# Mutating a minibinder against the bacterial UPF0301 protein CBD21_02925

The surface that the binder covered on CBD21_02925, a bacterial UPF0301 protein, consisted largely of loops, mixing prolines and aromatic side chains with charged ones. The 72-residue minibinder lay across it with an N-terminal loop and two helices.

Target sequence: MKNLSNSFLINMPHLNHDPIFGQSLIYICEHNKEGTMGLIINKPLKGNQNQDILKDFGLQNINENYNVYYGGPVSPEKGFILHDCSYKKNETMIIENTAGLSYSKDIINDIKSGNGPNQFRLIMGYSGWDAGQLEQELDNGDWIIMPSSKDLIFSKTHKDKWKIAISNFDVNFNKISGQSGLA

Starting binder: MISYKKLFKPGGGKDLITLEQAKLLVKLVSNVSGNSKEELVDFFVKHGKEFMEANKMTPEEFAEWLREVLNE

Predicted complex (target, then binder):
Amino acid sequence: MKNLSNSFLINMPHLNHDPIFGQSLIYICEHNKEGTMGLIINKPLKGNQNQDILKDFGLQNINENYNVYYGGPVSPEKGFILHDCSYKKNETMIIENTAGLSYSKDIINDIKSGNGPNQFRLIMGYSGWDAGQLEQELDNGDWIIMPSSKDLIFSKTHKDKWKIAISNFDVNFNKISGQSGLA
Amino acid sequence: MISYKKLFKPGGGKDLITLEQAKLLVKLVSNVSGNSKEELVDFFVKHGKEFMEANKMTPEEFAEWLREVLNE
């Protein structure tokens, strides 16, 4: 079984209207025989809900312009910090040379004190697949797998991330198939 | 397809969704997707049997919960 950690998942168009995962760009943080854990990275919260969560974490006073993201339907009350490699603690899940994933109060306190990562995203909830589930969904044509990009993970251009990822797939698909477009 | 049954089944491991998690999920999803709360309620109605079983709810309790979700 190929390890899909540090890859992007992009939903195929037939899932665009799925209320949970439509038009989602998912960063796979962990992929093993027991299942898969990923984070949606292109869906920032808006308005008062974003600010309420920042306040709950004590981050509103540090920078009110931080975006909080919806990461997926599992444990929606839990906050995860997806961050660059400028920060590492014992509890940090290291994802190759691309990113770290931390979830303790330690990283929040380090951010508040100016000792946090250079780049990070606060993400509420995560996306989970049981053992074999993601592989079956890939066989069914529900997702496209792509190499990840630090630029897309930490980009401020949230609404365009899914379109950018799809555009990169269309270029590679056209080279393989010798055709333009899928319609 | 992601199996929504695993979110609602007690034997589905660590990912069992509670009533409070489900309320929060509706708020987050409606915020980011632009879906109306009614569309998300329709999703929970479609999976209502599994949701009621996972949370040990009667149909009356489920209907009350849906009304609370719509009024938030």

Every structure and effect described here came from comparing computed interfaces, and none was measured. Each round applied a pair of binder mutations to the best design so far, the incumbent, and they were carried forward only if predicted binding improved.

## 1. L24->I and N31->F

Applied to the starting design, L24->I and N31->F were predicted to disfavor binding strongly. No reliable complex emerged. In the binder's first helix, L24 had rested against target P76 and E77, while N31 had hydrogen-bonded to target Q49 and the K46 backbone. Phenylalanine cannot make such side-chain bonds, and isoleucine suits helices less well than leucine, so either could have contributed.

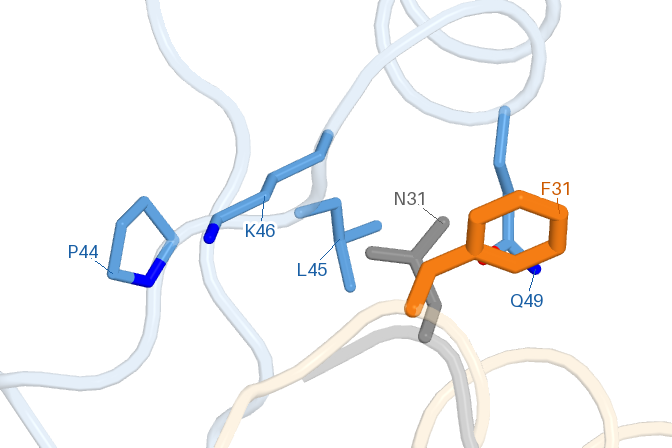
N31->F, with the old side chain in gray, the new one in orange and target P44, L45, K46 and Q49 in blue. These views use one predicted model apiece and draw its polar contacts as dashes; a bond that most other predictions lack is treated as absent in the text.

## 2. K27->H and L28->E

Versus the incumbent, the variant with K27->H and L28->E was probably a far weaker binder. Its placement was uncertain. Binder K27 had only grazed target Q49, but its helical neighbor L28 had nestled among target L45, Q49, Y70 and P76. Burying a carboxylate in that largely nonpolar patch would be costly, although the histidine's part was not tested separately.

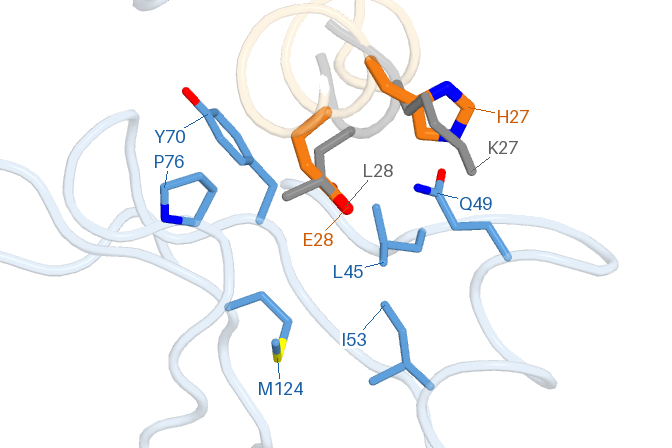
L28->E and K27->H, laid onto the earlier design's pose, near target L45, Q49, Y70 and P76.

## 3. M1->E and L28->Y

For M1->E and L28->Y, the computed result was much tighter binding, and this variant became the incumbent. Binder Y28 kept the leucine's partners and also reached target I53, while binder V29 gained contact with target P19 and I20. The terminal residue remained peripheral, brushing target N140 and D142 instead of Q133 and E137. The larger ring offered a visible explanation, but the gain could not be assigned to either mutation alone.

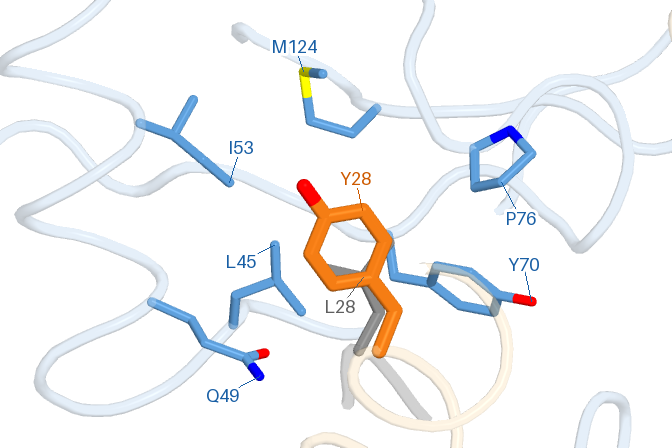
L28->Y among target L45, Q49, I53, Y70 and P76.

## 4. K9->W and N31->Y

The predicted effect of K9->W and N31->Y on binding was unfavorable. Binder Y31 still bonded to target Q49 but gave up the asparagine's contacts with L45 and K46, and binder V32 also left target L45. The ring may have been too large to sit close to this target loop. In the binder's own loop, K9 had skimmed target V74, and W9 found no lasting partner.

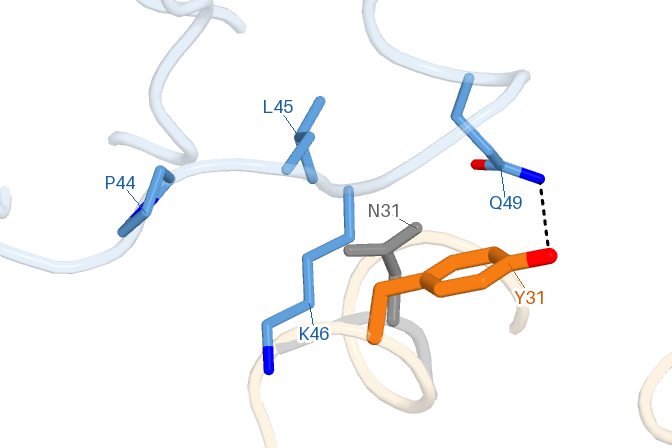
N31->Y beside target L45, K46 and Q49.

## 5. L25->F and V32->L

Introduced into the incumbent, L25->F and V32->L were expected to disfavor binding severely. The model could not place the variant dependably. Binder L25 had leaned on target P73, and V32 on target K43, L45 and Y70. Both mutations added nonpolar bulk to the contact face of the first helix, which may have had little room for it.

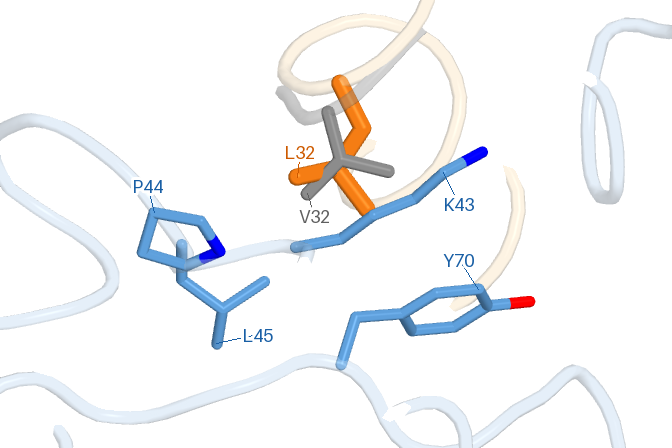
V32->L beside target K43, L45 and Y70.

## 6. P10->S and Y28->L

Against the incumbent, the variant with P10->S and Y28->L was probably a far stronger binder, and it took over, retaining E1. Binder P10 had lain at the fringe of target V74 and S75, whereas S10 hydrogen-bonded to target S75 and E77. Nearby, binder K9 formed a backbone hydrogen bond with target S75, and binder K6 settled against target V74.

The restored L28 touched only target L45 and Y70, so the tyrosine's wider reach was dispensable here. Exchanging a rigid proline for a small hydrogen-bond donor plausibly let the two loops pair, though the serine was not tested alone.

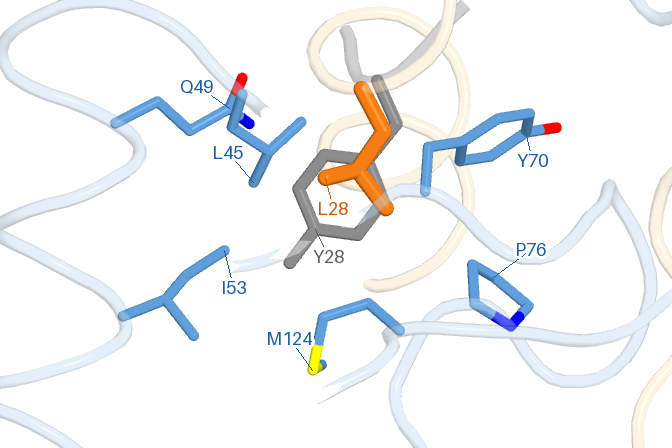
Y28->L among target L45, Q49, I53, Y70 and P76.

## 7. E1->M and N31->S

With E1->M and N31->S, binding was computed to be much weaker. Binder S31 stayed against target L45 and kept a backbone bond to K46, but lacked the asparagine's hydrogen bond to Q49. Farther away, binder K9 and S10 lost their bonds to target S75. Position 1 hardly met the target as either residue, so its own contacts did not explain that loosening.

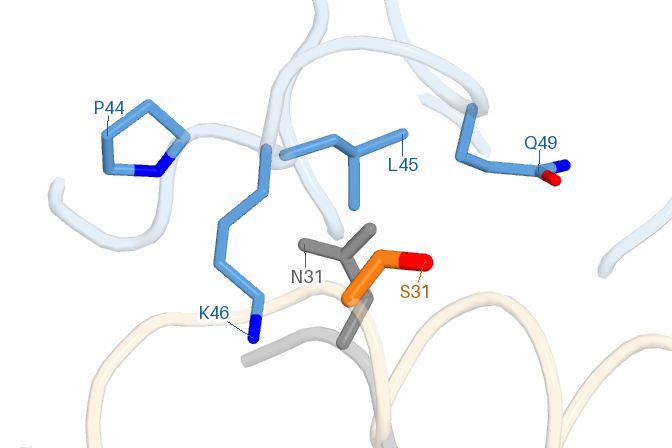
N31->S beside target L45, K46 and Q49.

## 8. I2->M and L28->N

The modelled effect of I2->M and L28->N on binding was roughly nil, and the incumbent stood. Binder M2 preserved the isoleucine's nonpolar contacts with target L15, F21 and W143, while dropping E137 and D142. Binder N28 still met target L45 and Y70, and it gained a hydrogen bond to target Q49 as binder N31 lost one. A neutral polar residue thus seemed acceptable at position 28, perhaps because it found a partner.

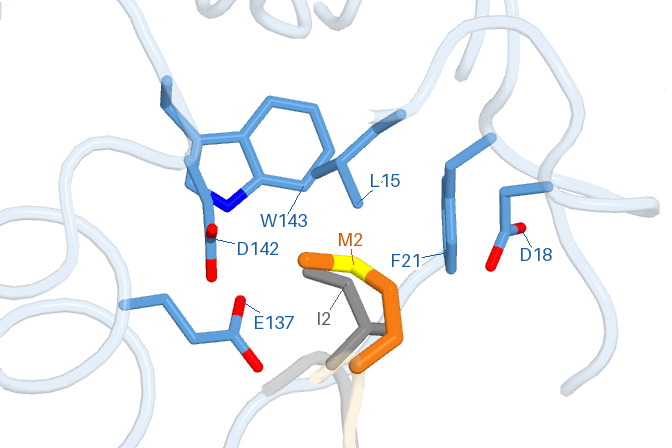
I2->M among target L15, F21, E137, D142 and W143.

## 9. Y4->L and L24->H

Applied to the incumbent, Y4->L and L24->H were predicted to disfavor binding. In the binder's loop, Y4 had covered target D18, I20 and F21 and hydrogen-bonded to D18, whereas L4 reached only F21. Binder H24 kept the contact with target E77 and added a bond to the P76 backbone. Losing the ring's broad coverage may have outweighed that addition.

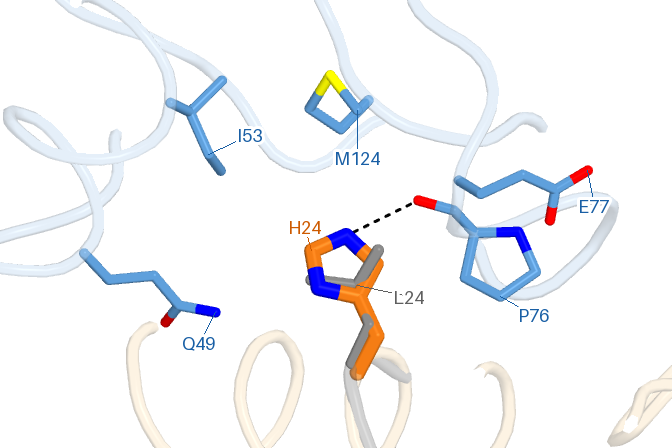
L24->H beside target P76 and E77.

## 10. K5->Y and K9->R

Compared with the incumbent, the variant with K5->Y and K9->R was probably much the weaker binder. Binder Y5 lay against target D130 and Q133 but, being uncharged, forfeited the lysine's salt bridge to D130. Binder R9 kept its charge yet lost the backbone bond to target S75, and S10 let go of target S75 and E77. Either mutation may have unsettled the loop.

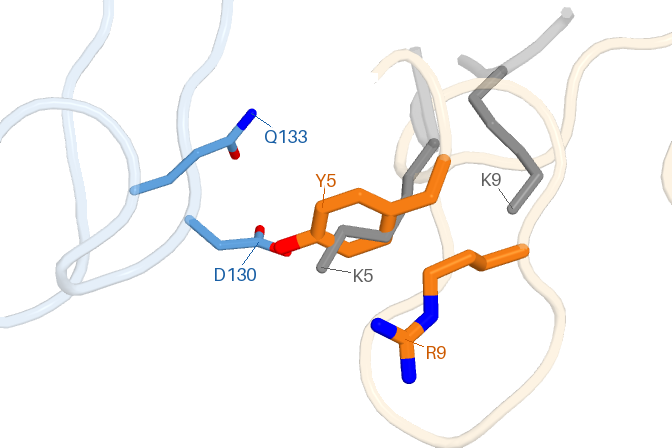
K5->Y and K9->R, with target D130 and Q133.

## 11. Y4->W and V32->I

The computation for Y4->W and V32->I gave essentially unaltered binding, so neither was kept. Binder W4 covered target D18, I20 and F21 without the tyrosine's hydrogen bond, suggesting that aromatic surface mattered more than the hydroxyl. Binder I32, branched near the backbone like valine, held target K43 and Y70 but not L45.

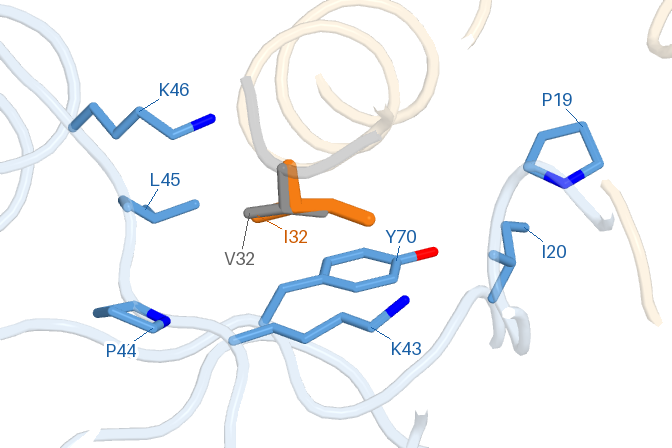
V32->I beside target K43, L45 and Y70.

## 12. S10->N and N31->S

The predicted effect of S10->N and N31->S on binding was negligible, and the incumbent remained. Binder N10 stayed against target S75 and bonded to E77, though no longer to S75. Binder S31 lost the bond to target Q49 but retained L45 and a bond to the K46 backbone. Since serine was tolerated here, the decline in round 7 may have owed more to E1->M, although the differing residue at position 10 left this uncertain.

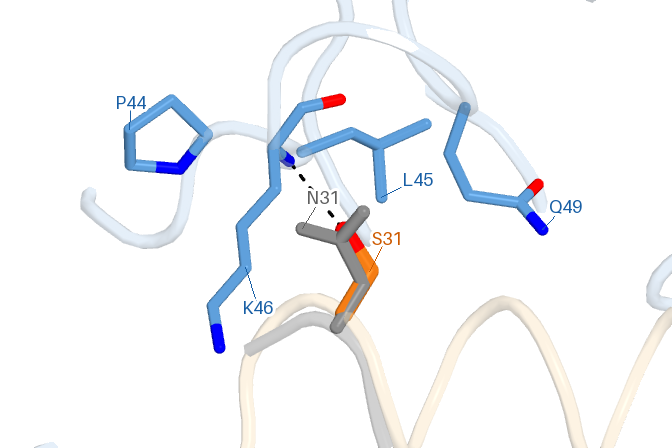
N31->S near target P44, L45, K46 and Q49.

## 13. Y4->R and V32->A

Made in the incumbent, Y4->R and V32->A were expected to disfavor binding heavily. No trustworthy arrangement was found. Arginine put a flexible, charged chain where a ring had covered target I20 and F21, and alanine offered less surface to target K43, L45 and Y70. Both could have thinned the nonpolar packing.

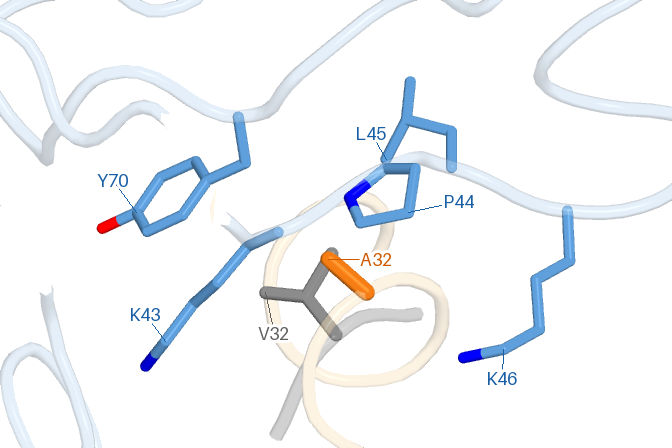
V32->A beside target K43, L45 and Y70.

## 14. K9->L and L25->I

Versus the incumbent, the variant with K9->L and L25->I was probably a considerably weaker binder. Binder I25 kept target P76 but lost P73. Binder L9 made no stable contact, and both K9's backbone bond and S10's hydrogen bond to target S75 disappeared. As in round 10, replacing this lysine coincided with the loops separating, although a backbone bond does not itself require lysine.

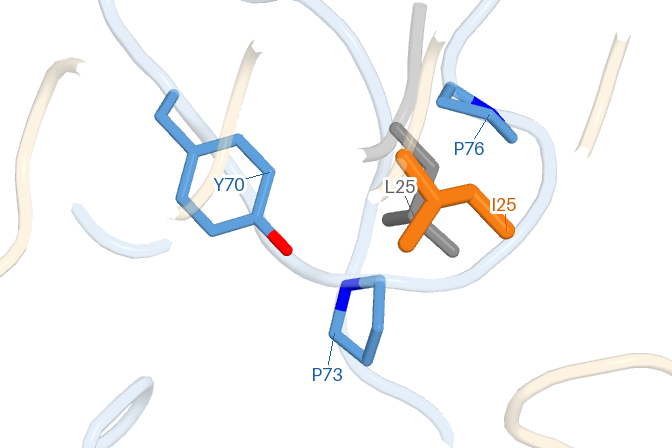
L25->I beside target Y70, P73 and P76.

## 15. I2->E and V32->L

For I2->E and V32->L, the computed result was far weaker binding. Binder E2 abandoned the patch around target L15, F21 and W143, making only a backbone bond to Q133. A carboxylate would be ill suited to that nonpolar site, flanked by acidic target E137 and D142. Binder L32 retained the valine's partners, though neighboring V29 lost target Y70, so leucine may have shared responsibility.

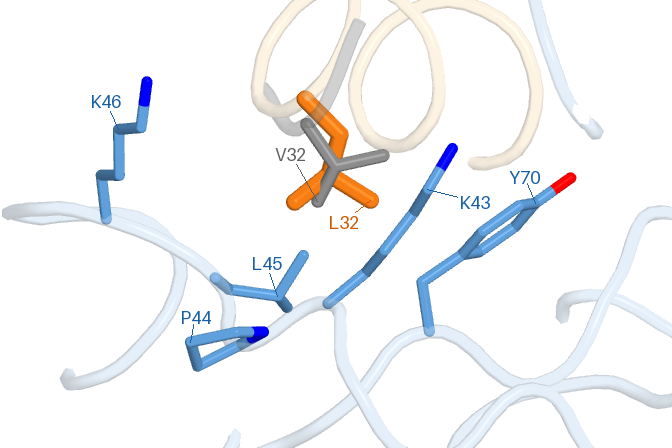
V32->L near target K43, P44, L45 and Y70.

## 16. N31->V and S33->I

The modelled effect of N31->V and S33->I on binding was strongly unfavorable. Binder V31 touched target L45 and Q49 but made none of the asparagine's hydrogen bonds. Just past the helix, binder I33 pressed on target P19, which serine had only brushed, while binder N35 lost its bond to the target H17 backbone. The added nonpolar contact apparently did not repay the polar losses.

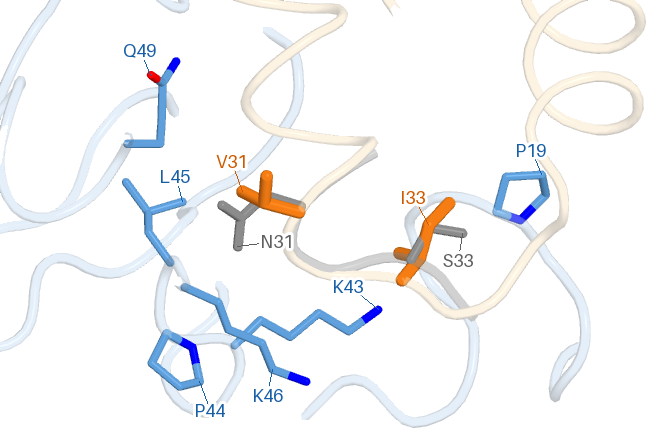
N31->V and S33->I, with target P19, L45, K46 and Q49.

## 17. G13->L and L28->I

Applied to the incumbent, G13->L and L28->I were predicted to disfavor binding sharply. The complex could not be modelled with confidence. Binder G13 had scarcely reached target V74 and Y126, but glycine may have permitted a loop shape that leucine could not adopt. Isoleucine's branching might also have disturbed the helix against target L45 and Y70.

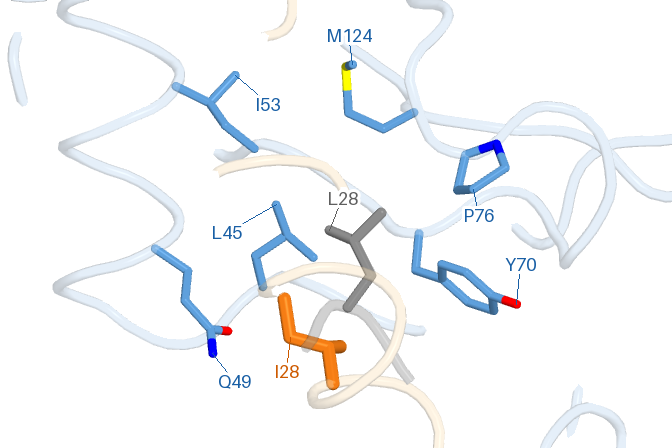
L28->I among target L45, Q49, Y70 and P76.

## What the target wanted from a binder

The best design was that of round 6, which differed from the start only by M1->E and P10->S. Its interface was modelled confidently, and its predicted binding was far stronger than the starting design's.

Final binder: EISYKKLFKSGGGKDLITLEQAKLLVKLVSNVSGNSKEELVDFFVKHGKEFMEANKMTPEEFAEWLREVLNE

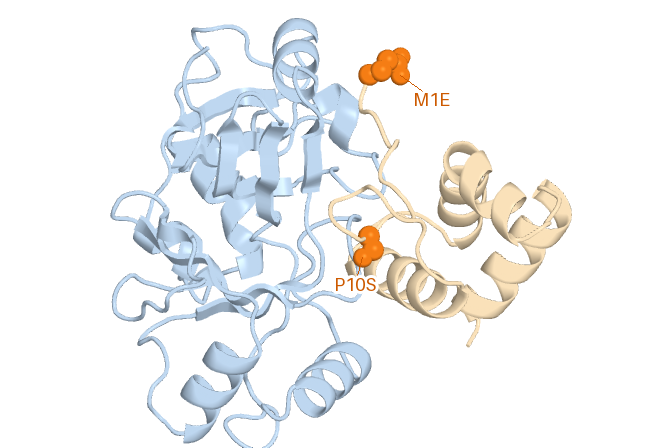
The final complex, with the target in pale blue, the binder in pale orange and the side chains that differ from the start as orange spheres.

Because mutations came in pairs, the preferences at individual binder positions remained inferences. In the N-terminal loop, the predictions favored isoleucine or methionine at position 2 against target L15, F21 and W143, and an aromatic ring at 4 over target D18, I20 and F21. They favored lysines at 5 and 6 to pair with target D130, and serine or asparagine at 10 beside target S75 and E77. E1, K9 and G13 appeared worth keeping, for reasons their side-chain contacts did not reveal.

Along the first helix, the predictions favored leucines at 24 and 25 against the target's P73 to E77 loop. Position 28, facing target L45 and Y70, accommodated leucine, tyrosine or asparagine. Position 31 suited a small polar residue able to bond to the target K46 backbone, and 32 suited valine or isoleucine. Binder L40 and F43, never varied, covered target P19.

The predictions argued against charge at 2, 4 or 28, rings or valine at 31, leucine or alanine at 32, and mutations that drew the binder's loop away from target S75.